The binder covers one face of a β-sheet, along with a few neighbouring loop residues, on the bacterial protein-export chaperone SecB. This surface mixes charged and polar side chains with hydrophobic ones, and the binder is an antibody Fv made of a VH and a VL domain. All structures and outcomes here come from computer models, so experiments might show different effects on binding.

Target sequence: MASIGFKTYNFNHISYSKNKELDIENVDTFEVNSDFSAKVAFENEEAYIIMDCQIGNNKPNCPFIINMQLTGVFDIEYENDVEDKNSLKILLTQNAIAILYPYIRSLVSDLTSKANMFDTFIMPVVNVAKMMEENNRIEIVGLDKK

Starting design: VH: QVQLQESGPGLVAPSQSLSITCTVSGFSLTENNVNWVRQPPGKGLEWLGMIDYNGVEFYNSALKSRLSISKDNSKSQVFLKMNSLHTDDTARYYCARSENYPLLYWGQGTTVTVSS VL: DIVLTQSPASLSASVGETVTITCRASGNIYIALAWYQQKQGKSPQLLVYYAKFLVDGVPSRFSGSGSGTQYSLKINSLQPDDFGSYYCQHVTLESTFGGGTKLEIK

Here is the predicted structure of the unmutated complex.
């Protein structure tokens, strides 16, 4: 069976903007939705997880829009010289994403707190990998060359 | 079948505004992102901006003050507007659907000449 | 901001030769790079995404490689249809393109 080790991460893009379409006079409560997607690329002993997310949107009841692209880098360790692509796929689409999500969650908290325009937004503790999988938002690149 | 087609004015005077329409078919604008890219004659590609499936707009920071991207999901149309045209804005203008950020599907492009 | 520098700017080669085009990023882009081919008078076409993965239908004589700040597109056994311009792209929210490499028949 294979195992993965978290090596490092990098935010390729971070942005925060007020939503110019916010209708503050006619909104009782703010609604902040999130969209996530991921690409999983691996070859030999290294894997890359590229997560894209948008927190908020341009609807009249949303106060801000945050966009992020995060790349996580993982090492792959093969045991007994047996490559199990299905086991590795599960590790990368489930466990690796679960390792990366808290970095996004922390940054959203920091960005909204530091912007100091609205209450700090705390993203929920959820299985974001499962949510993305159920909505076909995870693409695996290079696992089975087409 | 995914298709994108640009329609623009051809010739525009300096200091005026450019408006280009990208008409798409074979996919929904509520599920896909559309980008604008231009190419001056004999030169390279320059990304102008994108409107995502949620309607959020992103622009090339060097051109942001002159650009506006909008869309009409029900008409399957994306619009590019550029103000305060210069002769340097003469280019072939493309719309393209991205797969996240790689641009997999391109229109044929439309040539816009900025000249008196 | 990430700047992509392609080299060479222009390259002459004969059919059957193997060529390599490079793209250097001003900072680590973690394989977030695409390659495009543009034949004269045509729209660009995506060849490679995430540094090394070929789009379906692209001939296997094309290969992408690289990591960090250094990336390459290699074309083995050039065919007449391969002549044109090649562009790299940083695949991120605010995309940027390299300056291009023109591949001409010798």
């Amino acid at each position: 069976m294979a195992s993965i080790g978290f090596k490092t991460y990098n935010f390729n893009h971070i942005s925060y903007s007020k939503n110019k379409e916010l209708d503050i006079e006619n909104v009782d409560t703010f609604e902040v939705n999130s969209d996530f997607s991921a690409k999983v690329a691996f070859e030999n002993e290294e894997a890359y997880i590229i997560m894209d997310c948008q927190i908020g949107n341009n609807k009249p009841n949303c106060p801000f829009i945050i966009n992020m692209q995060l790349t996580g880098v993982f090492d792959i360790e093969y045991e007994n010289d047996v490559e199990d692509k299905n086991s590795l796929k599960i590790l990368l689409t489930q466990n690796a994403i679960a390792i990366l999500y808290p970095y996004i969650r922390s940054l959203v908290s920091d960005l909204t707190s530091k912007a100091n325009m609205f209450d700090t937004f705390i993203m929920p503790v959820v299985n974001v990998a499962k949510m993305m999988e159920e909505n076909n938002r995870i693409e695996i690149v290079g696992l089975d060359k087409k | 079948q995914v298709q994108l087609q640009e329609s623009g004015p051809g010739l525009v005077a300096p200091s005026q505004s450019l408006s280009i329409t990208c008409t798409v078919s074979g996919f929904s604008l509520t599920e896909n992102n559309v980008n604008w890219v231009r190419q001056p004659p004999g030169k390279g590609l320059e990304w102008l901006g994108m409107i995502d499936y949620n309607g959020v707009e992103f622009y090339n920071s060097a051109l942001k003050s002159r650009l506006s991207i909008s869309k009409d999901n029900s008409k399957s149309q994306v619009f590019l507007k550029m103000n305060s045209l210069h002769t340097d804005d003469t280019a072939r203008y493309y719309c393209a659907r991205s797969e996240n950020y790689p641009l997999l599907y391109w229109g044929q492009g439309t040539t816009v000449t900025v000249s008196s | 901001d990430i700047v992509l520098t392609q080299s060479p700017a222009s390259l002459s080669a004969s059919v059957g030769e193997t060529v390599t085009i490079t793209c250097r990023a001003s900072g680590n882009i973690y394989i977030a790079l695409a390659w495009y081919q543009q034949k004269q008078g045509k729209s660009p076409q995506l060849l490679v995404y995430y540094a090394k993965f070929l789009v379906d239908g692209v001939p296997s004589r094309f290969s992408g490689s690289g990591s960090g700040t250094q990336y390459s597109l290699k074309i083995n056994s050039l065919q007449p249809d391969d002549f044109g311009s090649y562009y790299c792209q940083h695949v991120t929210l605010e995309s940027t393109f390299g300056g291009g490499t023109k591949l001409e028949i010798k």

Numbering runs sequentially along each chain, without an antibody numbering scheme. Binder residues are marked VH or VL, and unmarked residues belong to the target. Each trial is made from, and compared with, the best design so far.

## Trial 1: Two tyrosines

What happens when VH Y53K and VL Y30L are made together? Predicted affinity is higher, and both mutations are carried forward.

In CDR-H2, VH Tyr53 hydrogen-bonds to Asp35. Lysine turns this into a salt bridge, although it also brings a positive charge near Arg137. In CDR-L1, VL Leu30 keeps the tyrosine's contacts with Asn10, Thr71 and Val73 and adds Tyr9. Backbone hydrogen bonds also appear from VL Asn28 to Asn10 and from VL Val91 to Gln69. Charge pairing and a better fit of the light chain may both contribute, but their shares cannot be separated.

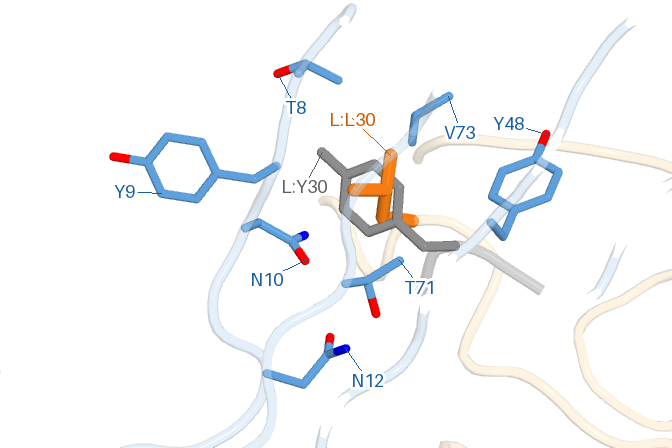
VL Y30L is shown with Tyr9, Asn10, Thr71 and Val73, with the old side chain in gray, the new one in orange and target residues in blue. The close-ups each come from a single predicted structure, whose polar contacts are dashed; the discussion ignores those that don't recur across predictions.

## Trial 2: Histidine and arginine

How does the design respond to VH G55H with VL K52R? The pair is predicted to be neutral and is not kept.

VH Gly55 in CDR-H2 makes a backbone hydrogen bond to Asn58, which histidine reduces to a glancing contact. In CDR-L2, VL Lys52 only grazes Glu46 and Tyr48 in the best design so far, whereas arginine forms a salt bridge with Glu43. VL Leu30 also picks up Tyr48. The gains and the loss may cancel, or none may matter much.

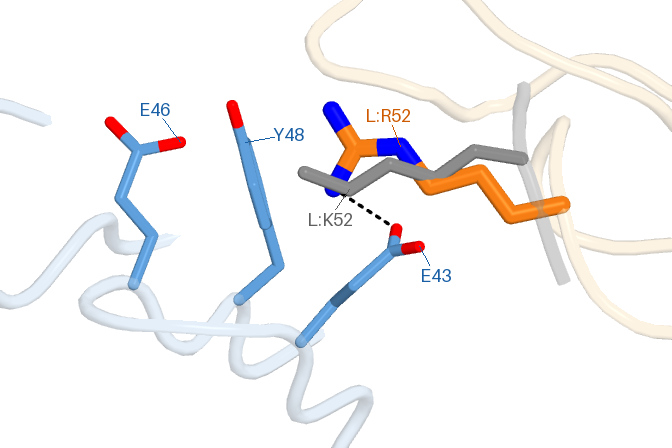
VL K52R is shown with Glu43, Glu46 and Tyr48.

## Trial 3: Neighbours in CDR-L2

What do VL K52Y and VL F53H do together? Predicted affinity is about the same, so the best design so far stands.

VL Tyr52 rests against Glu43, a closer contact than the lysine makes. VL Phe53 spreads across Ala41, Phe42, Val141 and Gly142, while the smaller, more polar histidine holds only Val141. Packing gained at one position may offset packing lost at the next.

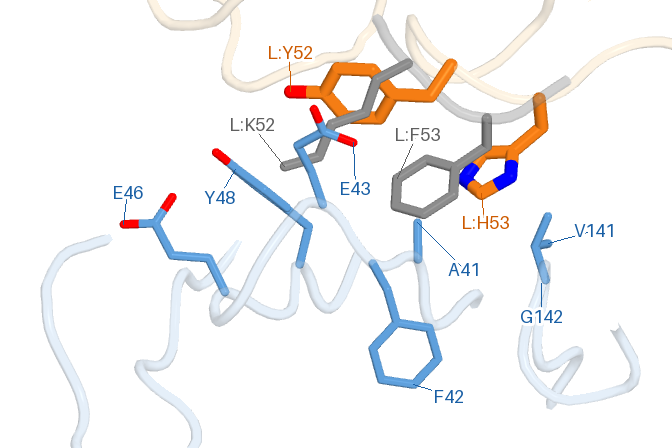
VL K52Y and VL F53H are shown with Ala41, Phe42, Glu43, Val141 and Gly142.

## Trial 4: Alanine in CDR-L1

What is the effect of VL A32L alone? It is expected to enhance affinity, and it joins the best design so far.

VL Ala32 scarcely reaches Asn12. Leucine sits against both Asn12 and the hydrophobic Ile50, probably filling space that a methyl group leaves empty. Nearby, VL Leu30 gains Tyr48 and VL Lys52 forms a salt bridge with Glu43, while VL Val91 loses its backbone hydrogen bond to Gln69. With only one mutation made, the net benefit belongs to the leucine.

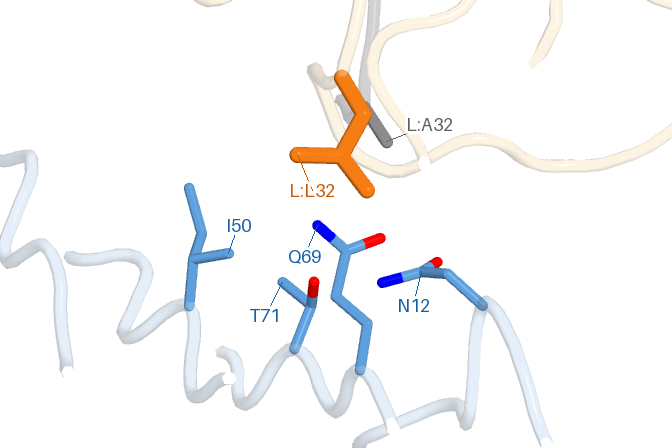
VL A32L is shown with Asn12, Ile50, Gln69 and Thr71.

## Trial 5: Tryptophan in CDR-L3

How does VL E94W fare? The modelled interface deteriorates, and the glutamate stays.

Both VL Glu94 and the tryptophan lie against His13, so the much larger side chain finds no new partner. The contacts do not explain the decline, though a bulky hydrophobic ring may be a poor match for this polar spot.

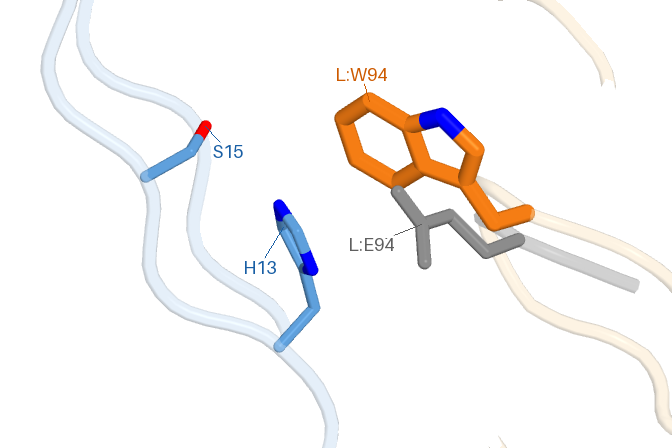
VL E94W is shown with His13 and Ser15.

## Trial 6: Leucine and proline

What follows from VH E57L with VL L32P? Predicted affinity is lower, and neither mutation is kept.

VH position 57 in CDR-H2 has no stable contact with the target as glutamate or leucine. VL Pro32 still meets Asn12 but loses Ile50. VL Leu30 trades Tyr48 for Tyr9, VL Lys52 switches its salt bridge from Glu43 to Glu46, VL Phe53 gains Phe42, and VH Gly55 loses its bond to Asn58. Proline is the likelier cause, since neither it nor alanine reaches Ile50, but this trial does not isolate it.

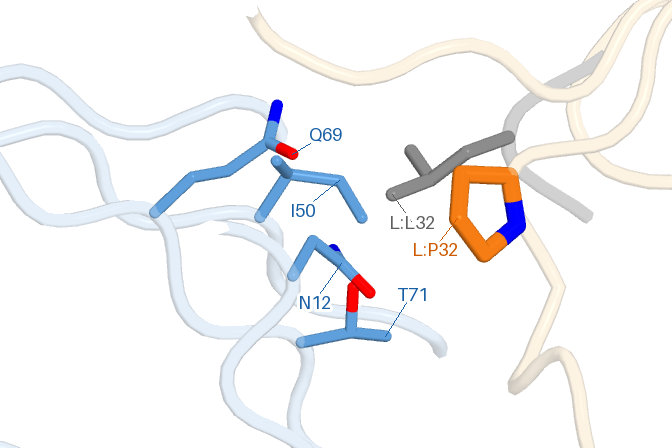
VL L32P is shown with Asn12, Ile50, Gln69 and Thr71.

## Trial 7: A shorter acid

Does VH E57D change anything? It is predicted to be neutral and is left behind.

Aspartate keeps the negative charge and, like glutamate, has no lasting partner on the target. VL Leu30 loses contact with Tyr48 at no evident cost. A conservative swap at a position that does not engage the target has little to alter.

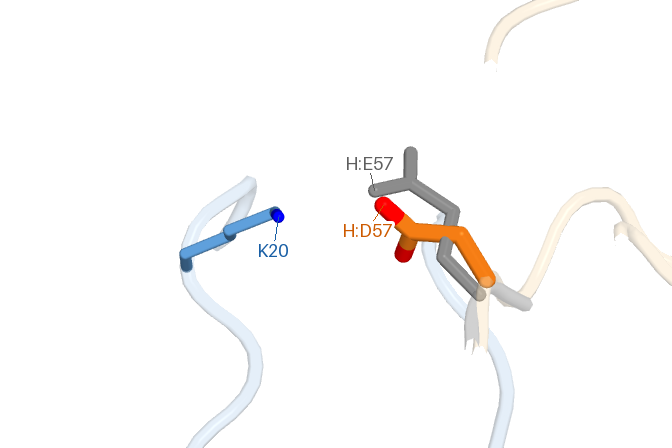
VH E57D is shown with Lys20.

## Trial 8: Acid to amide

What does VL E94Q do? Predicted affinity is essentially unchanged, and the design keeps VL Glu94.

Glutamine is similar in size but uncharged, and it only brushes His13 where glutamate rests against it. The negative charge therefore seems dispensable. Together with the tryptophan result, this suggests that the position suits a polar side chain of moderate size.

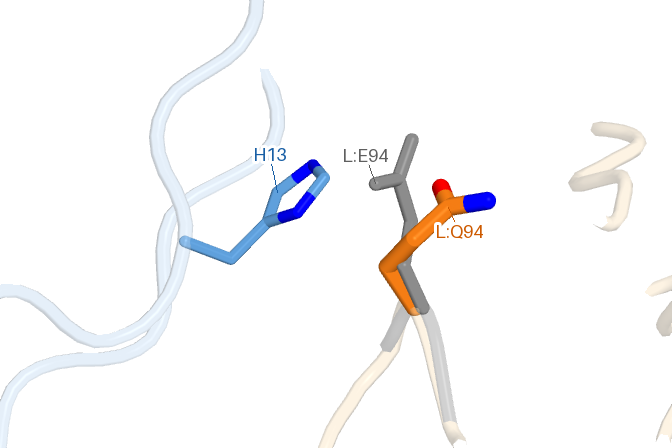
VL E94Q is shown with His13.

## Trial 9: Two light-chain loops

What comes of combining VL N28Q and VL L93D? The pair is expected to reduce affinity sharply and is discarded.

In CDR-L1, VL Gln28 loses the asparagine's backbone hydrogen bond and only skims Asn10. In CDR-L3, VL Leu93 lies across His13 and Asn67, but aspartate keeps only His13. VH Asn54 gains packing with Gln54, while the VH Gly55 bond to Asn58 and the packing of VH Tyr101 with Asp52 and VL Leu30 with Tyr48 disappear. Placing a charge where leucine was may be costly, although either mutation could drive these widespread losses.

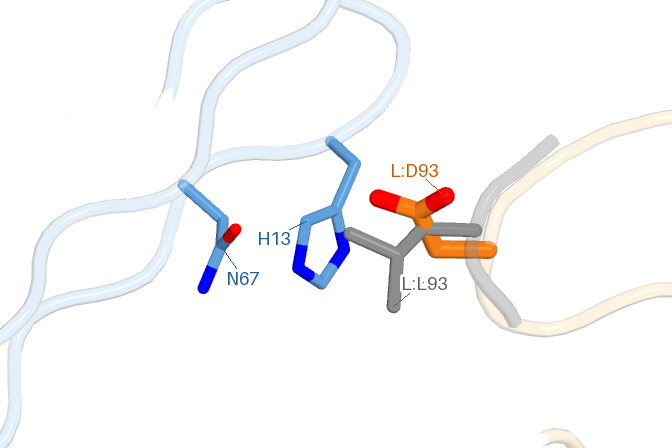
VL L93D is shown with His13 and Asn67.

## Trial 10: Serine and proline

How do VL K52S and VL T92P perform? They are predicted to be deleterious together, so the best design so far is unchanged.

VL Ser52 replaces the salt bridge to Glu43 with a hydrogen bond. In CDR-L3, VL Thr92 hydrogen-bonds to Gln69, whereas proline, with neither a hydroxyl nor a backbone NH, makes only faint contact with Asn12 and Gln69. VH Tyr101 loses its hydrogen bond and packing with Asp52, and VH Gly55 loses its bond to Asn58. Since serine keeps its partner, proline is the more plausible culprit.

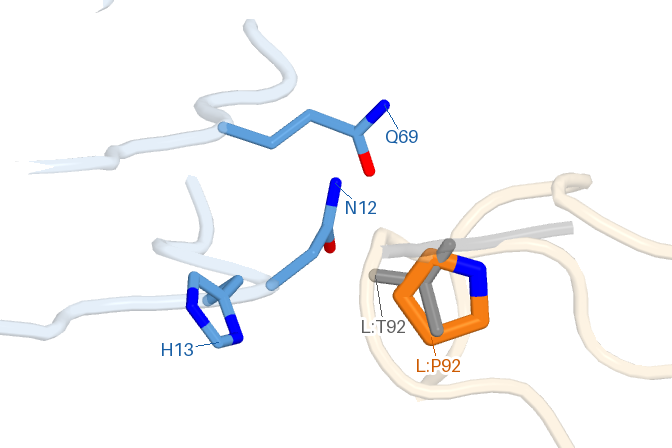
VL T92P is shown with Asn12, His13 and Gln69.

## Trial 11: Two amides

What is the result of VL Y50Q with VL T92N? Predicted affinity is far lower, and both mutations are dropped.

VL Tyr50 in CDR-L2 spans Lys39, Ile50 and Val141, and VL Thr92 bonds to Gln69. The mutant cannot be placed reliably on the target, so its contacts are unknown. Removing a broad aromatic surface while altering a hydrogen-bonding residue may undermine the binding mode, but the blame cannot be divided.

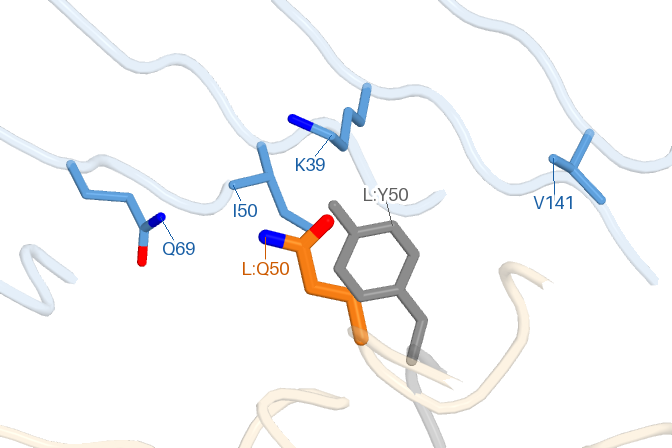
VL Y50Q is shown with Lys39, Ile50, Gln69 and Val141.

## Trial 12: A framework hydroxyl

Does VL Y49F make a difference? The modelled interface is about as good as before, and the tyrosine is retained.

This framework residue sits just before CDR-L2 and leans on Val141 with either side chain. The ring appears to supply the contact, with little help from the hydroxyl.

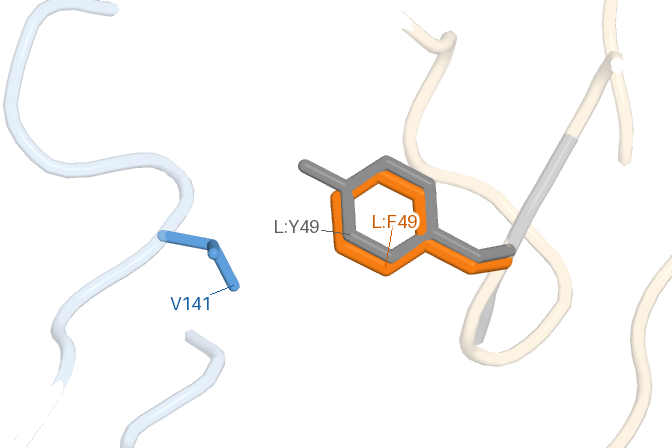
VL Y49F is shown with Val141.

## Trial 13: Removing two charges

What happens with VH D52N and VL K52S? The modelled interface improves, and both mutations enter the best design so far.

In CDR-H2, VH Asn52 preserves the aspartate's hydrogen bond to Gln54. VL Ser52 again hydrogen-bonds to Glu43 in place of a salt bridge. VH Asn54 exchanges its hydrogen bond to Gln54 for packing, VH Phe58 gains His13, VL Tyr49 loses Val141, and VL Leu93 loses Asn67.

A neutral amide may suit a region close to the target's own Asp52 better than an acid does, though neither mutation is tested alone. Serine's presence here also strengthens the suspicion that proline causes the decline in trial 10.

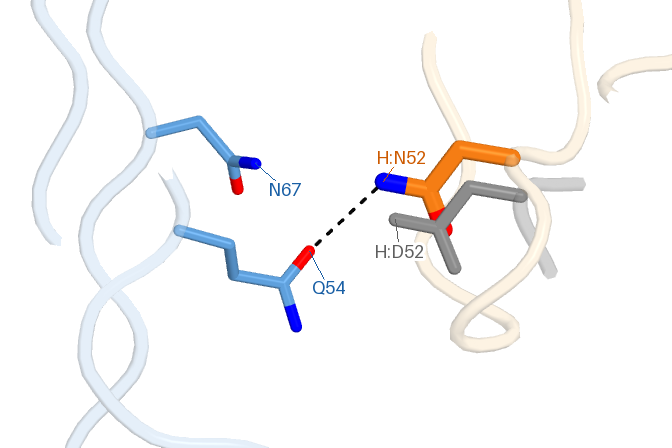
VH D52N is shown with Gln54 and Asn67.

## Trial 14: Glutamine and arginine

How does the design take VL L30Q with VL F53R? The pair is predicted to be strongly deleterious and is not adopted.

VL Gln30 keeps Asn10 and Tyr48 and adds a hydrogen bond to Asn10, but gives up Thr71 and Val73. VL Arg53 keeps Val141, lies against Phe42 and bonds to its backbone, yet leaves Ala41 and Gly142. VL Asn28 loses its backbone bond to Asn10, while VL Tyr49 regains Val141. The new hydrogen bonds apparently do not repay what is lost when long, flexible polar side chains replace hydrophobic ones.

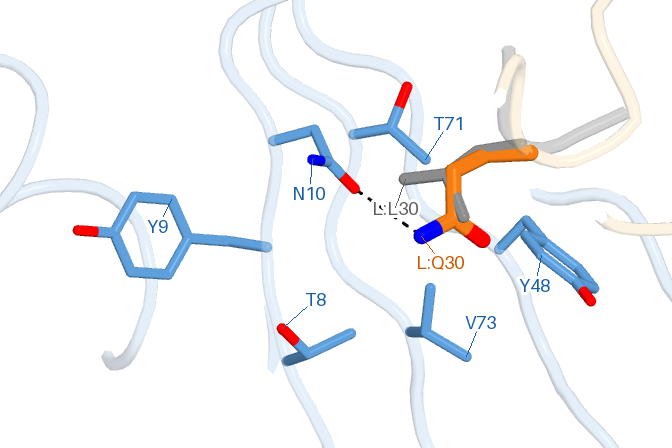
VL L30Q is shown with Asn10, Tyr48, Thr71 and Val73.

## Trial 15: Both CDR3 loops

What do VH N100S and VL T92L bring? Predicted affinity is much lower, so neither is carried forward.

VH Asn100 in CDR-H3 rests against Lys39, which the shorter serine hardly reaches. VL Leu92 contacts Asn12 but cannot reproduce the threonine's hydrogen bond to Gln69. Packing of VH Tyr101 with Asp52 and VL Glu94 with His13 is lost, although VL Tyr49 regains Val141. Proline, asparagine and leucine at VL position 92 all accompany predicted declines, which points to threonine's importance, though each comes with a second mutation.

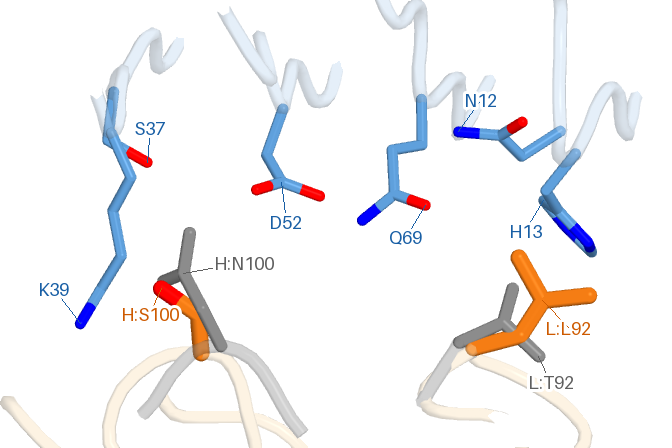
VH N100S and VL T92L are shown with Asn12, Lys39, Asp52 and Gln69.

## Trial 16: Asparagines in CDR-H2

What is the effect of VH N52R with VH N54L? They are expected to reduce affinity, and both asparagines stay.

VH Arg52 gives up the hydrogen bond to Gln54 for a salt bridge with Asp52 and a hydrogen bond to Asn67. VH Leu54 still touches Gln54 but lacks the bond that VH Asn54 now makes to Asp35. VL Tyr49 regains Val141, and VH Tyr101 loses its packing with Asp52. Arginine may crowd that tyrosine, and leucine may leave Asp35 less well satisfied, outweighing the new charge pair.

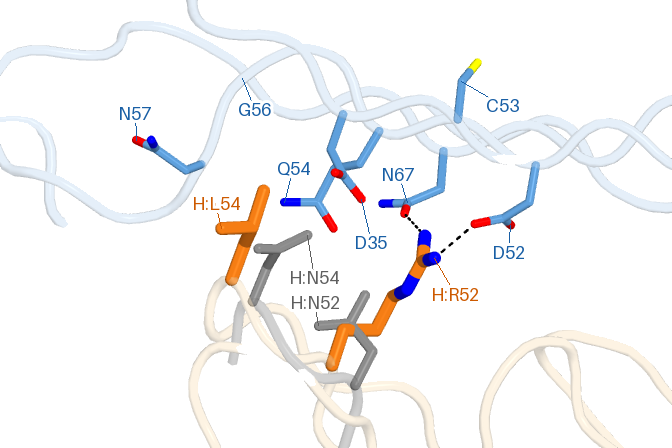
VH N52R and VH N54L are shown with Asp35, Asp52, Gln54 and Asn67.

## Trial 17: Threonine and leucine

How do VL L30T and VL V91L fare together? The pair is predicted to be beneficial, and both mutations are kept.

VL Thr30 loses Val73 but retains Asn10, Tyr48 and Thr71, and it hydrogen-bonds to Thr71. Unlike glutamine, this compact polar residue stays in contact with Thr71. In CDR-L3, VL Val91 only grazes Gln69, whereas leucine makes a backbone hydrogen bond to it, perhaps by shifting the loop. VH Asn100 gains a hydrogen bond to Lys39, VL Tyr49 recovers Val141, and VL Leu93 recovers Asn67. Either mutation, or both, may be responsible.

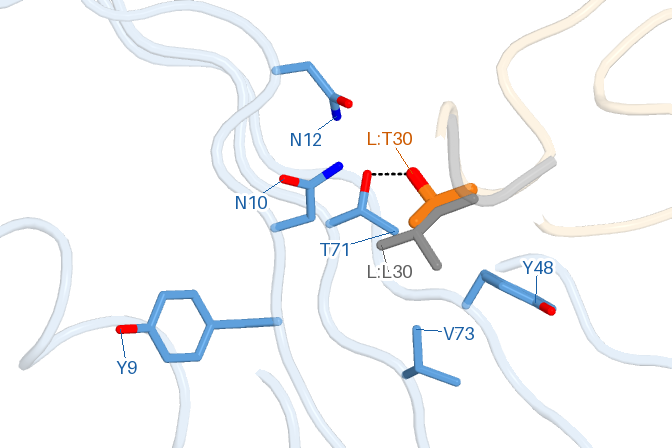
VL L30T is shown with Asn10, Tyr48, Thr71 and Val73.

## What SecB wants from a binder

The design from trial 17 is the best overall, with a confidently modelled interface and far higher predicted affinity than the start. It carries VH D52N and Y53K, and VL Y30T, A32L, K52S and V91L.

Final design: VH: QVQLQESGPGLVAPSQSLSITCTVSGFSLTENNVNWVRQPPGKGLEWLGMINKNGVEFYNSALKSRLSISKDNSKSQVFLKMNSLHTDDTARYYCARSENYPLLYWGQGTTVTVSS VL: DIVLTQSPASLSASVGETVTITCRASGNITILLAWYQQKQGKSPQLLVYYASFLVDGVPSRFSGSGSGTQYSLKINSLQPDDFGSYYCQHLTLESTFGGGTKLEIK

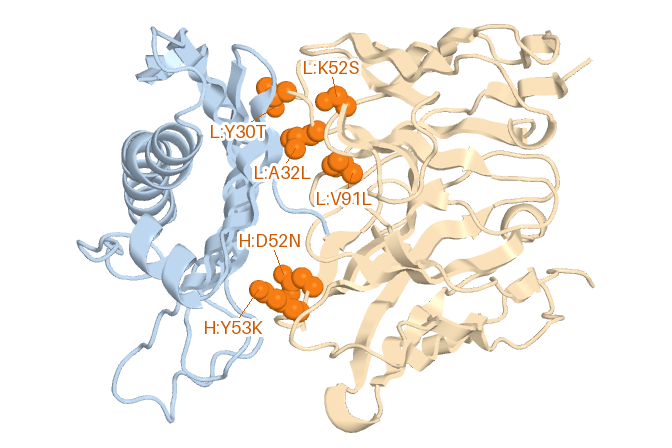
The whole final complex is shown with the target in pale blue, the binder in pale orange and side chains that differ from the start as orange spheres.

The predictions favor hydrophobic cover for Ile50, Ala41 and Val141. Leucine at VL 32 has the clearest support, alongside the aromatic rings at VL 50 and 53. VL 30 seems best served by a compact residue that reaches Thr71, and VL 93 by leucine against His13 and Asn67.

On the polar part of the sheet, they favor well-placed hydrogen bonds: VL Thr92 and the backbone of VL Leu91 to Gln69, the backbone of VL Asn28 to Asn10, VH Asn52 to Gln54, and VH Tyr101 to Asp52. VH Lys53 and VH Asn54 engage Asp35, while VH Glu99 and VH Asn100 engage Lys39. VL 52 appears tolerant, and conservative swaps at VH 57, VL 49 and VL 94 change little.

The predictions argue against tryptophan at VL 94. With less certainty, because the mutations come in pairs, they disfavor proline at VL 32, replacing VL Thr92 or VL Tyr50, glutamine at VL 30, and charges at VL 53 or 93. An added salt bridge or hydrogen bond does not ensure a predicted gain, especially when it costs existing packing such as that of VH Tyr101 against Asp52.